# A nanobody on the helical face of an ArsR family regulator

The surface covered by this nanobody is built mainly from two helical stretches of its target, an ArsR family transcriptional regulator from Actinomycetes. One stretch presents glycines and a valine and ends in a pair of arginines. The other mixes nonpolar side chains with charged and polar ones.

Target sequence: MPGTSETAPSDTVSEPCLRGDAALARAFTFLGKRWNAVLLGVLGRRPSGFRELSRAIGRISDSVLSERLAELTRAGLIARTVDEGPPVSVSYALTDCGRALMPALEQISQWAQENLPSEGRRQAGE

Starting nanobody (VHH): QVQLVESGGGLVQAGGSLRLSCAASGRTDYILAMGWFRQAPGKEREFVAAIRLRTGKTYYADSVKGRFTISRDNAKNTVYLQMNSLKPEDTAVYYCAATISFLFNFSEDDFSYWGQGTQVTVSS

The two are predicted to dock like this:
């Protein structure tokens, strides 16, 4: 919970506006990229490999998927595991940090479903 | 790491009522939604009802709308399925399910944890 500076008029916007919402800006630096939140949601179902994730999203290129998995791994939200058996396999899973983010994403998703209509859908629960 | 235990199944006559319970234990703080699926002999497991635990928003399969009600008691980590106006077609094993994902589209694949199931038999 980044604080504003302490309520005084010299605080909330006396630095660049990024100071007053730095934590939120950090969160949306990677959550705001296409696919990052959806990848977290798919991994919330179960640990998954690269091909499974590619199929679940459908419209993501391999290069973008690789980049997003690396970014989420560096952020500590997912972990990559290699099974050395034949064949070698790789899977990704949420960390405790990634799991802790899921309720916030749920609230954002529900808010968006109720307030930001998509084509062909105006109602929740269909 | 999450265990789900169903109870309340049994034999009931058509038109009757039954209430199922599902108690969750373990790392329940991560669970975002719970629900019920059912599987009749020789058929695929199908969605029945779900509830989002933080908001109470509910979802129902068309075949049970108006007859079944899902509810929650967050203090007990328990969800209930009140089944009214039961029909022989409701005969199935009923499974409790839970997910930690915000993505769910009422399919079996969306849920991560499953109970062992409880039999509901509706005689004509």
């Amino acid at each position: 919970m980044p604080g504003t500076s302490e309520t005084a008029p010299s605080d909330t916007v006396s630095e660049p506006c990024l100071r007053g919402d730095a934590a939120l800006a950090r969160a949306f630096t990677f959550l705001g990229k296409r696919w990052n939140a959806v990848l977290l949601g798919v991994l919330g179902r179960r640990p998954s490999g690269f091909r499974e994730l590619s199929r679940a999203i459908g419209r993501i290129s391999d290069s973008v998927l690789s980049e997003r998995l690396a970014e989420l791994t560096r952020a500590g939200l997912i972990a990559r595991t290699v099974d050395e058996g034949p064949p070698v396999s790789v899977s990704y899973a949420l960390t405790d940090c990634g799991r802790a983010l899921m309720p916030a994403l749920e609230q954002i998703s529900q808010w968006a479903q109720e307030n930001l209509p998509s084509e062909g859908r105006r109602q929740a629960g269909e | 790491q999450v265990q789900l235990v169903e109870s309340g199944g049994g034999l009931v006559q058509a038109g009757g009522s039954l209430r199922l319970s599902c108690a969750a234990s373990g790392r329940t703080d991560y669970i975002l939604a719970m629900g019920w699926f059912r599987q009749a002999p020789g058929k695929e497991r199908e969605f029945v009802a779900a509830i989002r635990l933080r908001t109470g928003k509910t979802y129902y399969a068309d075949s049970v709308k108006g007859r079944f009600t899902i509810s929650r008691d967050n203090a007990k980590n328990t969800v209930y399925l009140q089944m009214n106006s039961l029909k022989p077609e409701d005969t199935a094993v009923y499974y409790c399910a839970a997910t930690i994902s915000f993505l769910f589209n009422f399919s079996e694949d969306d849920f991560s944890y499953w109970g062992q199931g409880t039999q509901v038999t509706v005689s004509s």

All structures and binding effects described here come from calculation, not from experiment. Residues are numbered sequentially along each chain, without an antibody numbering scheme. Every replacement is made in the binder, and each round is compared with the baseline, the best design up to that point.

## Binder L103 and the neighboring loops

Round 1 introduces Y30→N/L103→Y, and the predicted effect is strongly negative. In the baseline, binder Y30 in CDR1 rests against target R99, while binder L103 in CDR3 covers target G41 and V42. The variant cannot be placed reliably, so its contacts are unknown. Asparagine offers less surface than the ring it replaces, and tyrosine may be too bulky for the leucine's site.

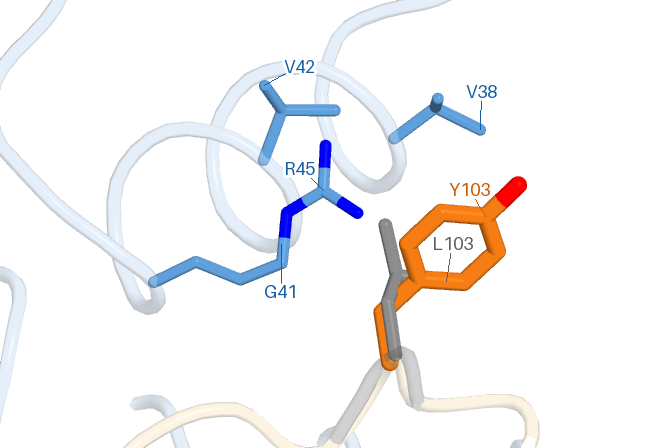
L103→Y beside target V38, G41, V42 and R45, with the old side chain in gray, the new one in orange and target residues in blue. The close-ups each come from a single predicted structure, whose polar contacts are dashed; a bond that most other predictions lack is treated as absent in the text.

Y59→M/L103→V, in round 2, is heavily disfavored by the calculation and also yields no dependable model of the complex. Binder Y59 in CDR2 has no lasting contact to lose, which casts suspicion on position 103. Valine is shorter than leucine and branches nearer the backbone, so it may cover target G41 and V42 poorly.

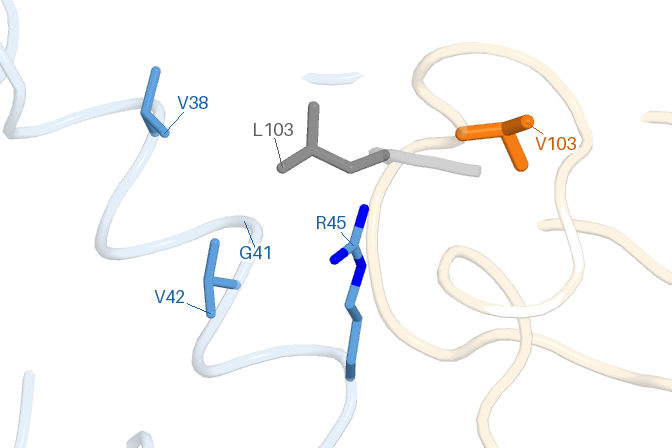
L103→V near target V38, G41, V42 and R45.

For L32→P/K57→L/I100→P in round 3, the predicted effect is negative. Binder L32 normally lies against target M102, P103 and E106, and binder I100 against target G44 and R99; binder K57 makes no consistent contact. The variant's placement is uncertain. Proline restricts the backbone and removes an amide hydrogen, so it could distort either contacting loop.

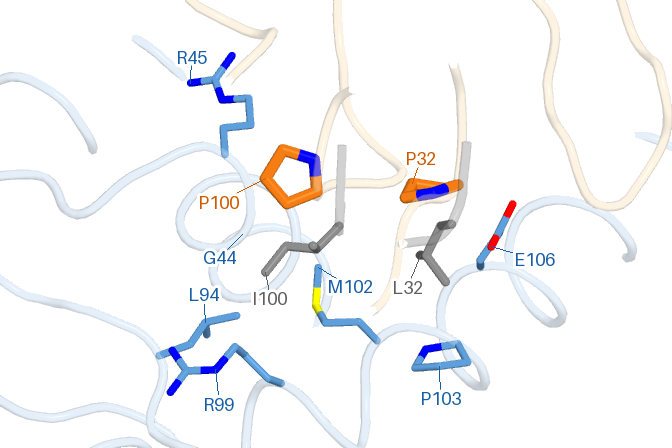
I100→P and L32→P, with target residues including G44, R99, M102, P103 and E106.

## The far end of CDR3

Round 4 makes F106→T/F111→M/S112→G, a combination favored by the calculation. Binder position 106 stays clear of the target. Binder M111 forms a backbone hydrogen bond to target R46, which the phenylalanine only grazed, while binder G112 gives up the serine's hydrogen bond to the backbone of target R45. Binder F102 also gains contact with target A37. Glycine may let the loop settle differently, but no replacement can be credited alone. All three enter the baseline.

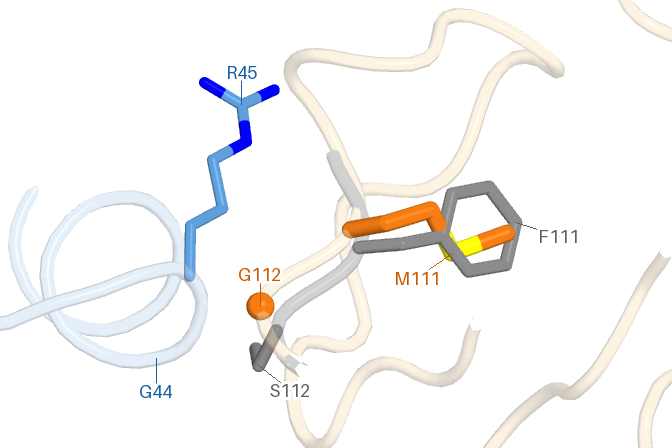
S112→G and F111→M near target G44 and R45.

## The CDR3 tip and CDR1

In round 5, Y59→S/S101→P/F102→W has a strongly negative predicted effect. Binder Y59 only brushes target Q110, but the other two residues are central. Binder S101 hydrogen-bonds to the backbone of target G41, and binder F102 sits among target A37, G41, M102, L105 and E106. No reliable complex emerges. Proline lacks the serine hydroxyl, and tryptophan may overfill the space that holds phenylalanine.

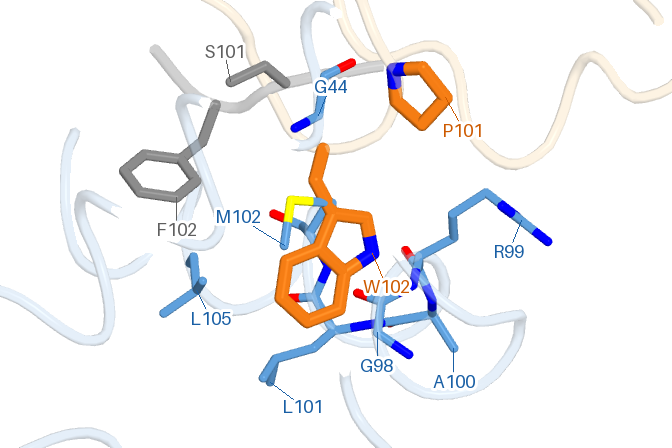
F102→W and S101→P, with the variant laid onto the earlier pose near target G44, R99, M102 and L105.

The replacements of round 6, Y30→T/L103→I/G112→N, are strongly disfavored by the calculation, and the binder's position is unresolved. Binder G112 has only slight contact with target R45, whereas binder Y30 leans on target R99 and binder L103 on target G41, V42 and R45. Isoleucine keeps leucine's size and nonpolar character, so branching could matter here, although loss of the tyrosine might equally explain the result.

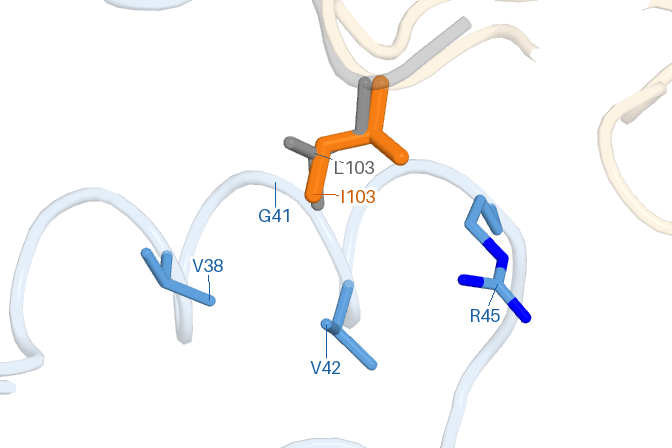
L103→I beside target V38, G41, V42 and R45.

Round 7 alters only CDR1, with Y30→A/L32→F, and the predicted effect is negative by a wide margin. Alanine removes the ring that meets target R99, and phenylalanine adds bulk where leucine fits against target M102, P103 and E106. Without a trustworthy pose, lost surface and crowding both remain possible causes.

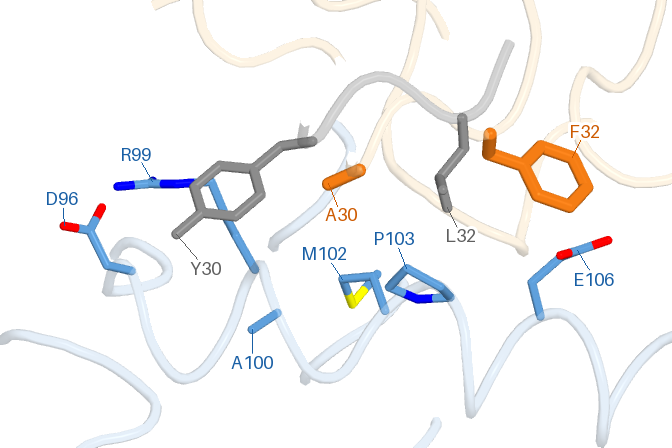
L32→F and Y30→A near target D96, R99, M102, P103 and E106.

## Charged partners around the rim

Round 8 brings K57→S/I100→E, and the predicted effect is positive. Binder position 57 skims target Q110 before and after. At binder position 100, nonpolar contact with target G44 and R99 gives way to a salt bridge with R99, and the backbones of binder E100 and S101 now hydrogen-bond to that of target G44. Pairing the arginine's charge is the likeliest source of the gain. Both replacements are carried forward.

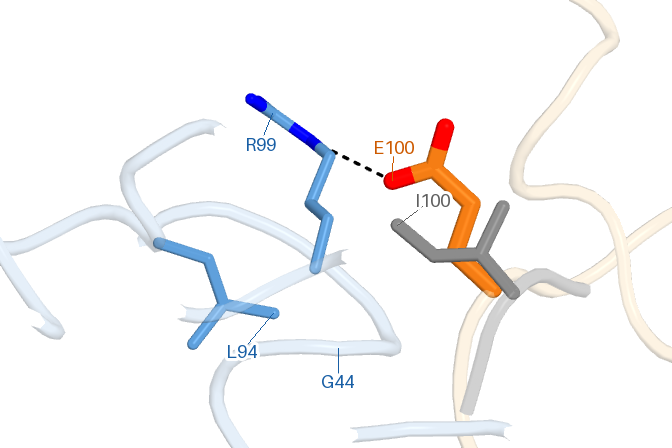
I100→E with target G44, L94 and R99.

S57→K/T106→Y/M111→F, in round 9, is favored by the calculation and becomes the baseline. The restored binder K57 now forms a salt bridge with target E114, a plausible contribution, and binder E100 gains close contact with target G44. Binder Y106 stays off the target. Binder F111 keeps the backbone hydrogen bond to target R46, so that bond does not require methionine.

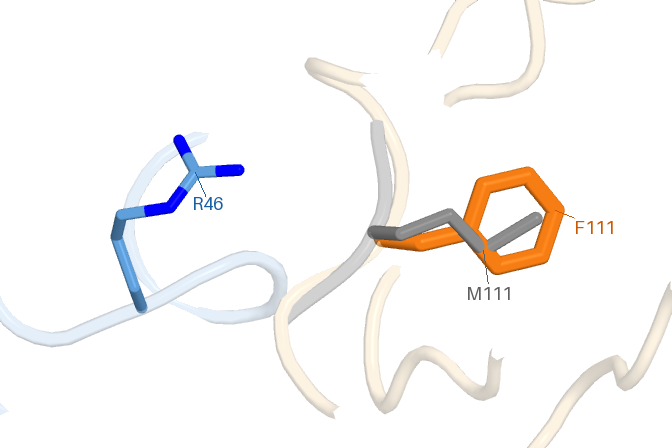
M111→F next to target R46.

With T55→S/K57→S/E100→Q in round 10, the predicted effect is negative. Binder position 55 remains at the fringe of target Q110. Serine at binder 57 loses the salt bridge to target E114, and glutamine at binder 100 loses the one to target R99 while keeping the backbone bond to target G44. Glutamine is nearly glutamate's shape, so charge appears to matter, though the two losses cannot be weighed separately.

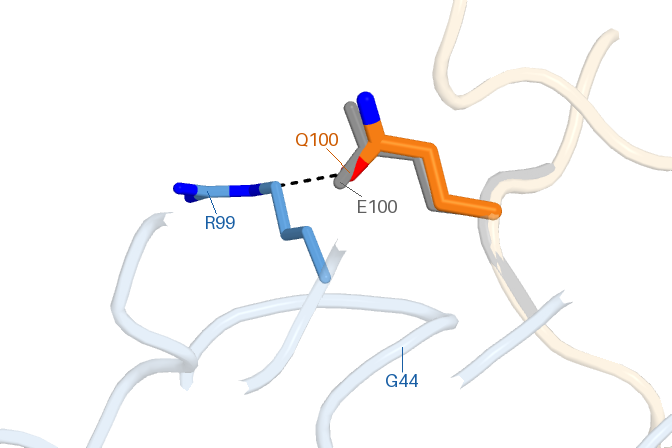
E100→Q near target G44 and R99.

Round 11 tests R54→Y/D109→Y/D110→E, which is sharply disfavored by the calculation. Binder Y54 still lies against target P103, and binder E110 preserves the salt bridge to target R45. Binder Y109 keeps a backbone hydrogen bond to target R46 but loses the aspartate's salt bridges to both arginines, and binder L103 loses contact with target R45. Removing an acid from this positive patch is the most evident cost.

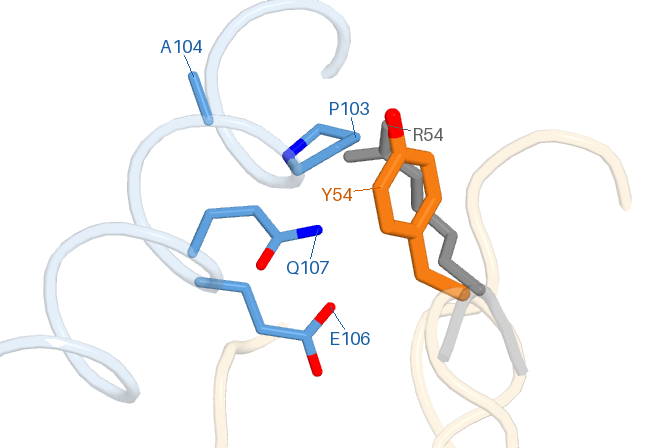
R54→Y beside target P103, A104, E106 and Q107.

The predicted effect of E100→L/Y106→K, in round 12, is negative. Binder L100 keeps the backbone bond to target G44 and lies against both G44 and R99, but it cannot form a salt bridge. Binder position 106 still makes no lasting contact, and binder K57 loses its pairing with target E114. Nonpolar contact seems an inadequate substitute for these charge pairs.

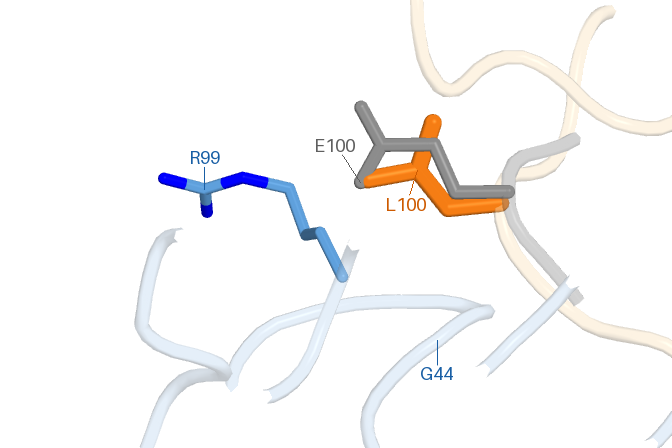
E100→L with target G44 and R99.

## The glycine-lined center

Round 13 combines T55→N/S101→Q/F102→W and is strongly disfavored by the calculation, with no credible placement of the binder. Binder T55 is peripheral, but binder S101 lies close against target G44 and R45 and hydrogen-bonds to the backbones of target G41 and G44. Glutamine may be too long for so close an approach. As in round 5, tryptophan at binder 102 comes with a change at 101, so their effects are inseparable.

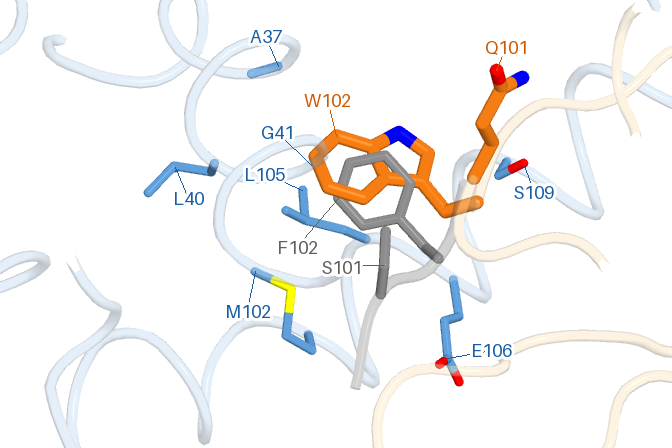
F102→W and S101→Q among target A37, L40, G41, M102, L105, E106 and S109.

For S101→R/F102→D/L103→G in round 14, the predicted effect is large and negative, and the complex is again unresolved. Arginine brings bulk and positive charge near target R45. Aspartate replaces the ring against target M102 and L105 with an acid close to target E106, and glycine removes the side chain covering target V42. Each could plausibly undermine the fit.

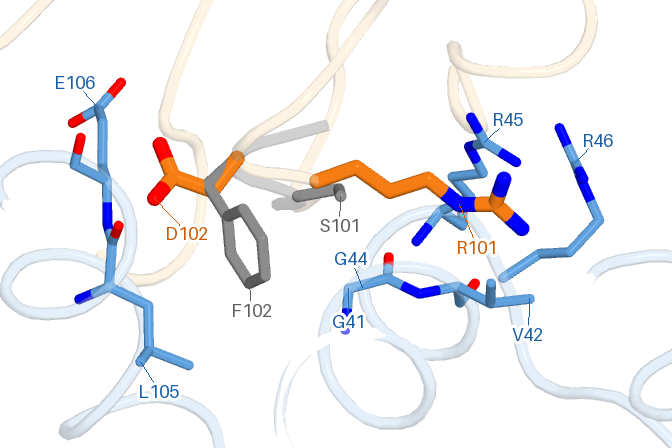
F102→D and S101→R, with the variant laid onto the earlier pose near target G41, V42, R45, L105 and E106.

## Target R99 and the flanking contacts

I31→T/E100→S, in round 15, is disfavored by the calculation. Binder position 31 has no regular contact in either form. Binder S100 keeps its backbone bond and close contact with target G44 but loses the salt bridge to target R99, and a new contact between binder Y30 and target A100 does not compensate. Together with the glutamine and leucine variants, this points to the value of a negative charge at binder 100.

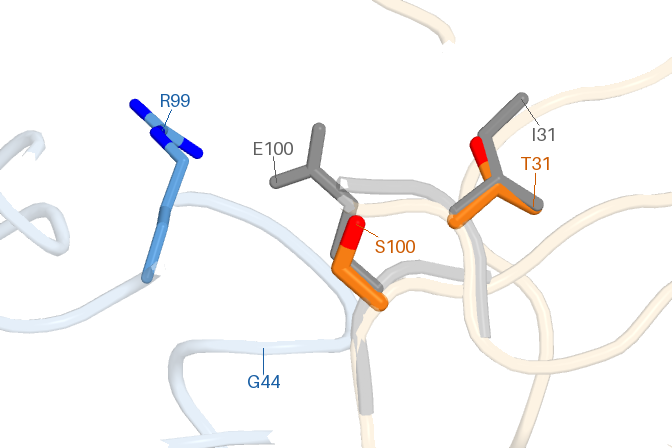
E100→S and I31→T near target G44 and R99.

Round 16 applies R27→Y/R52→D/L103→I, with a strongly negative predicted effect. The binder adopts a different pose. Binder Y27 loses the arginine's salt bridge to target D96, though also its unfavorable proximity to target R99. Binder D52 loses the salt bridge to target E106 and the hydrogen bond to target Q110, merely brushing target Q113. Binder I103 leaves target G41, V42 and R45 to touch target Q113 and make a backbone hydrogen bond to target S109. Reversing the charge opposite target E106 may help drive the shift.

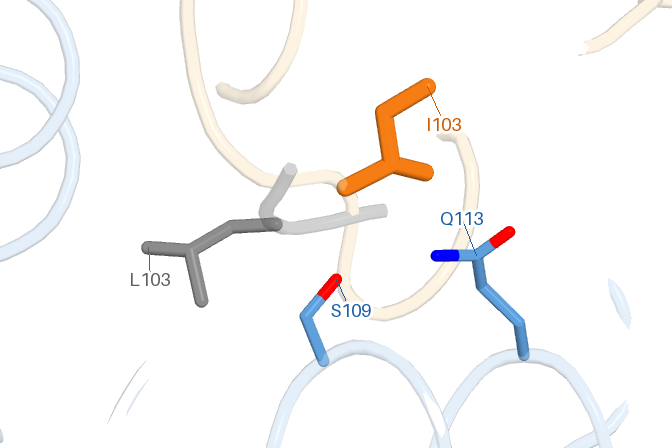
L103→I near target S109 and Q113, with the old binder laid onto the new pose.

In round 17, Y30→H/R54→V is heavily disfavored by the calculation. Binder H30 still rests on target R99, but binder V54 no longer reaches target P103. Elsewhere, binder D109 loses its salt bridges to target R45 and R46. The local contacts do not explain that more distant loss.

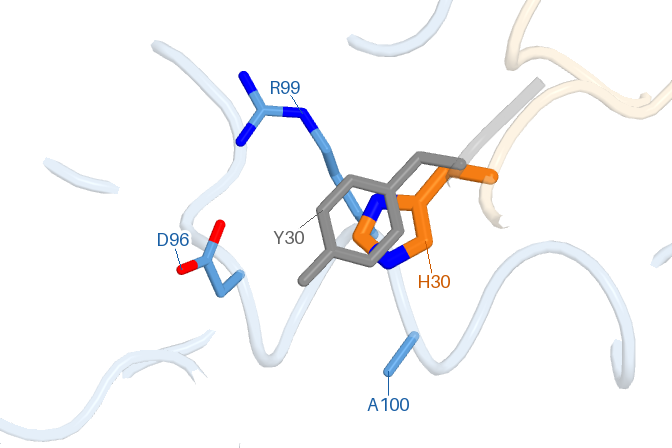
Y30→H with target D96, R99 and A100.

Round 18 pairs E100→S/L103→P, and the predicted effect is strongly negative. Binder S100 loses the pairing with target R99 and the backbone bond to target G44. Binder P103 only skims target G41 and R45, and the backbone bond that binder G112 makes with target R45 in the baseline disappears. The same serine is less costly in round 15, suggesting that proline adds to the damage by unsettling CDR3.

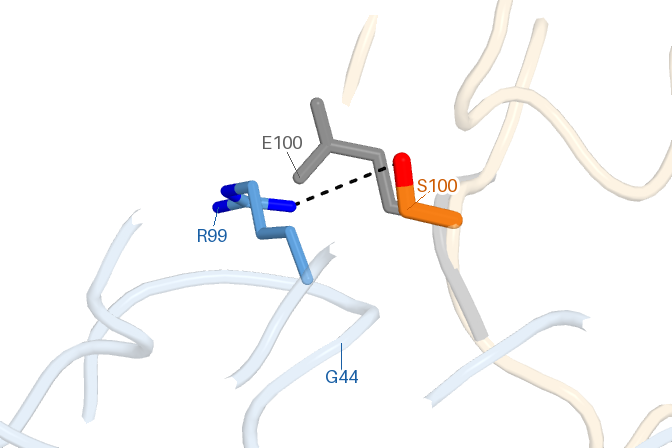
E100→S beside target G44 and R99.

## The interface as a whole

The best design is the one from round 9. Its net replacements are I100→E/F106→Y/S112→G, its modelled interface is confident, and it is strongly favored over the starting nanobody by the calculation.

Final sequence: QVQLVESGGGLVQAGGSLRLSCAASGRTDYILAMGWFRQAPGKEREFVAAIRLRTGKTYYADSVKGRFTISRDNAKNTVYLQMNSLKPEDTAVYYCAATESFLFNYSEDDFGYWGQGTQVTVSS

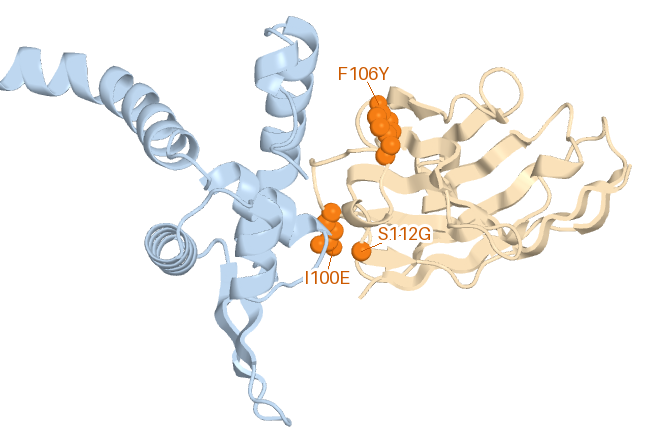
The whole final complex, with the target in pale blue, the binder in pale orange and side chains that differ from the start as orange spheres.

The predictions favor a close-fitting center. Binder 101 suits a small hydrogen-bonding serine beside target G41 and G44, binder 102 a phenylalanine against target M102 and L105, and binder 103 a leucine over target G41 and V42. Binder Y30, L32 and R54 add contact along the helix bearing target R99 and P103. Because replacements come in groups, these preferences are inferences.

Around that center, the predictions favor complementary charge: binder E100 opposite target R99, binder D109 and D110 at the target's R45–R46 patch, and binder R27, R52 and K57 facing target D96, E106 and E114, respectively. Binder 111 and 112 contribute through their backbones, while binder 106 stays off the target. The changes to avoid, by these calculations, are neutralizing or reversing the paired charges, placing proline in the contacting loops, and altering the size or branching of the central side chains.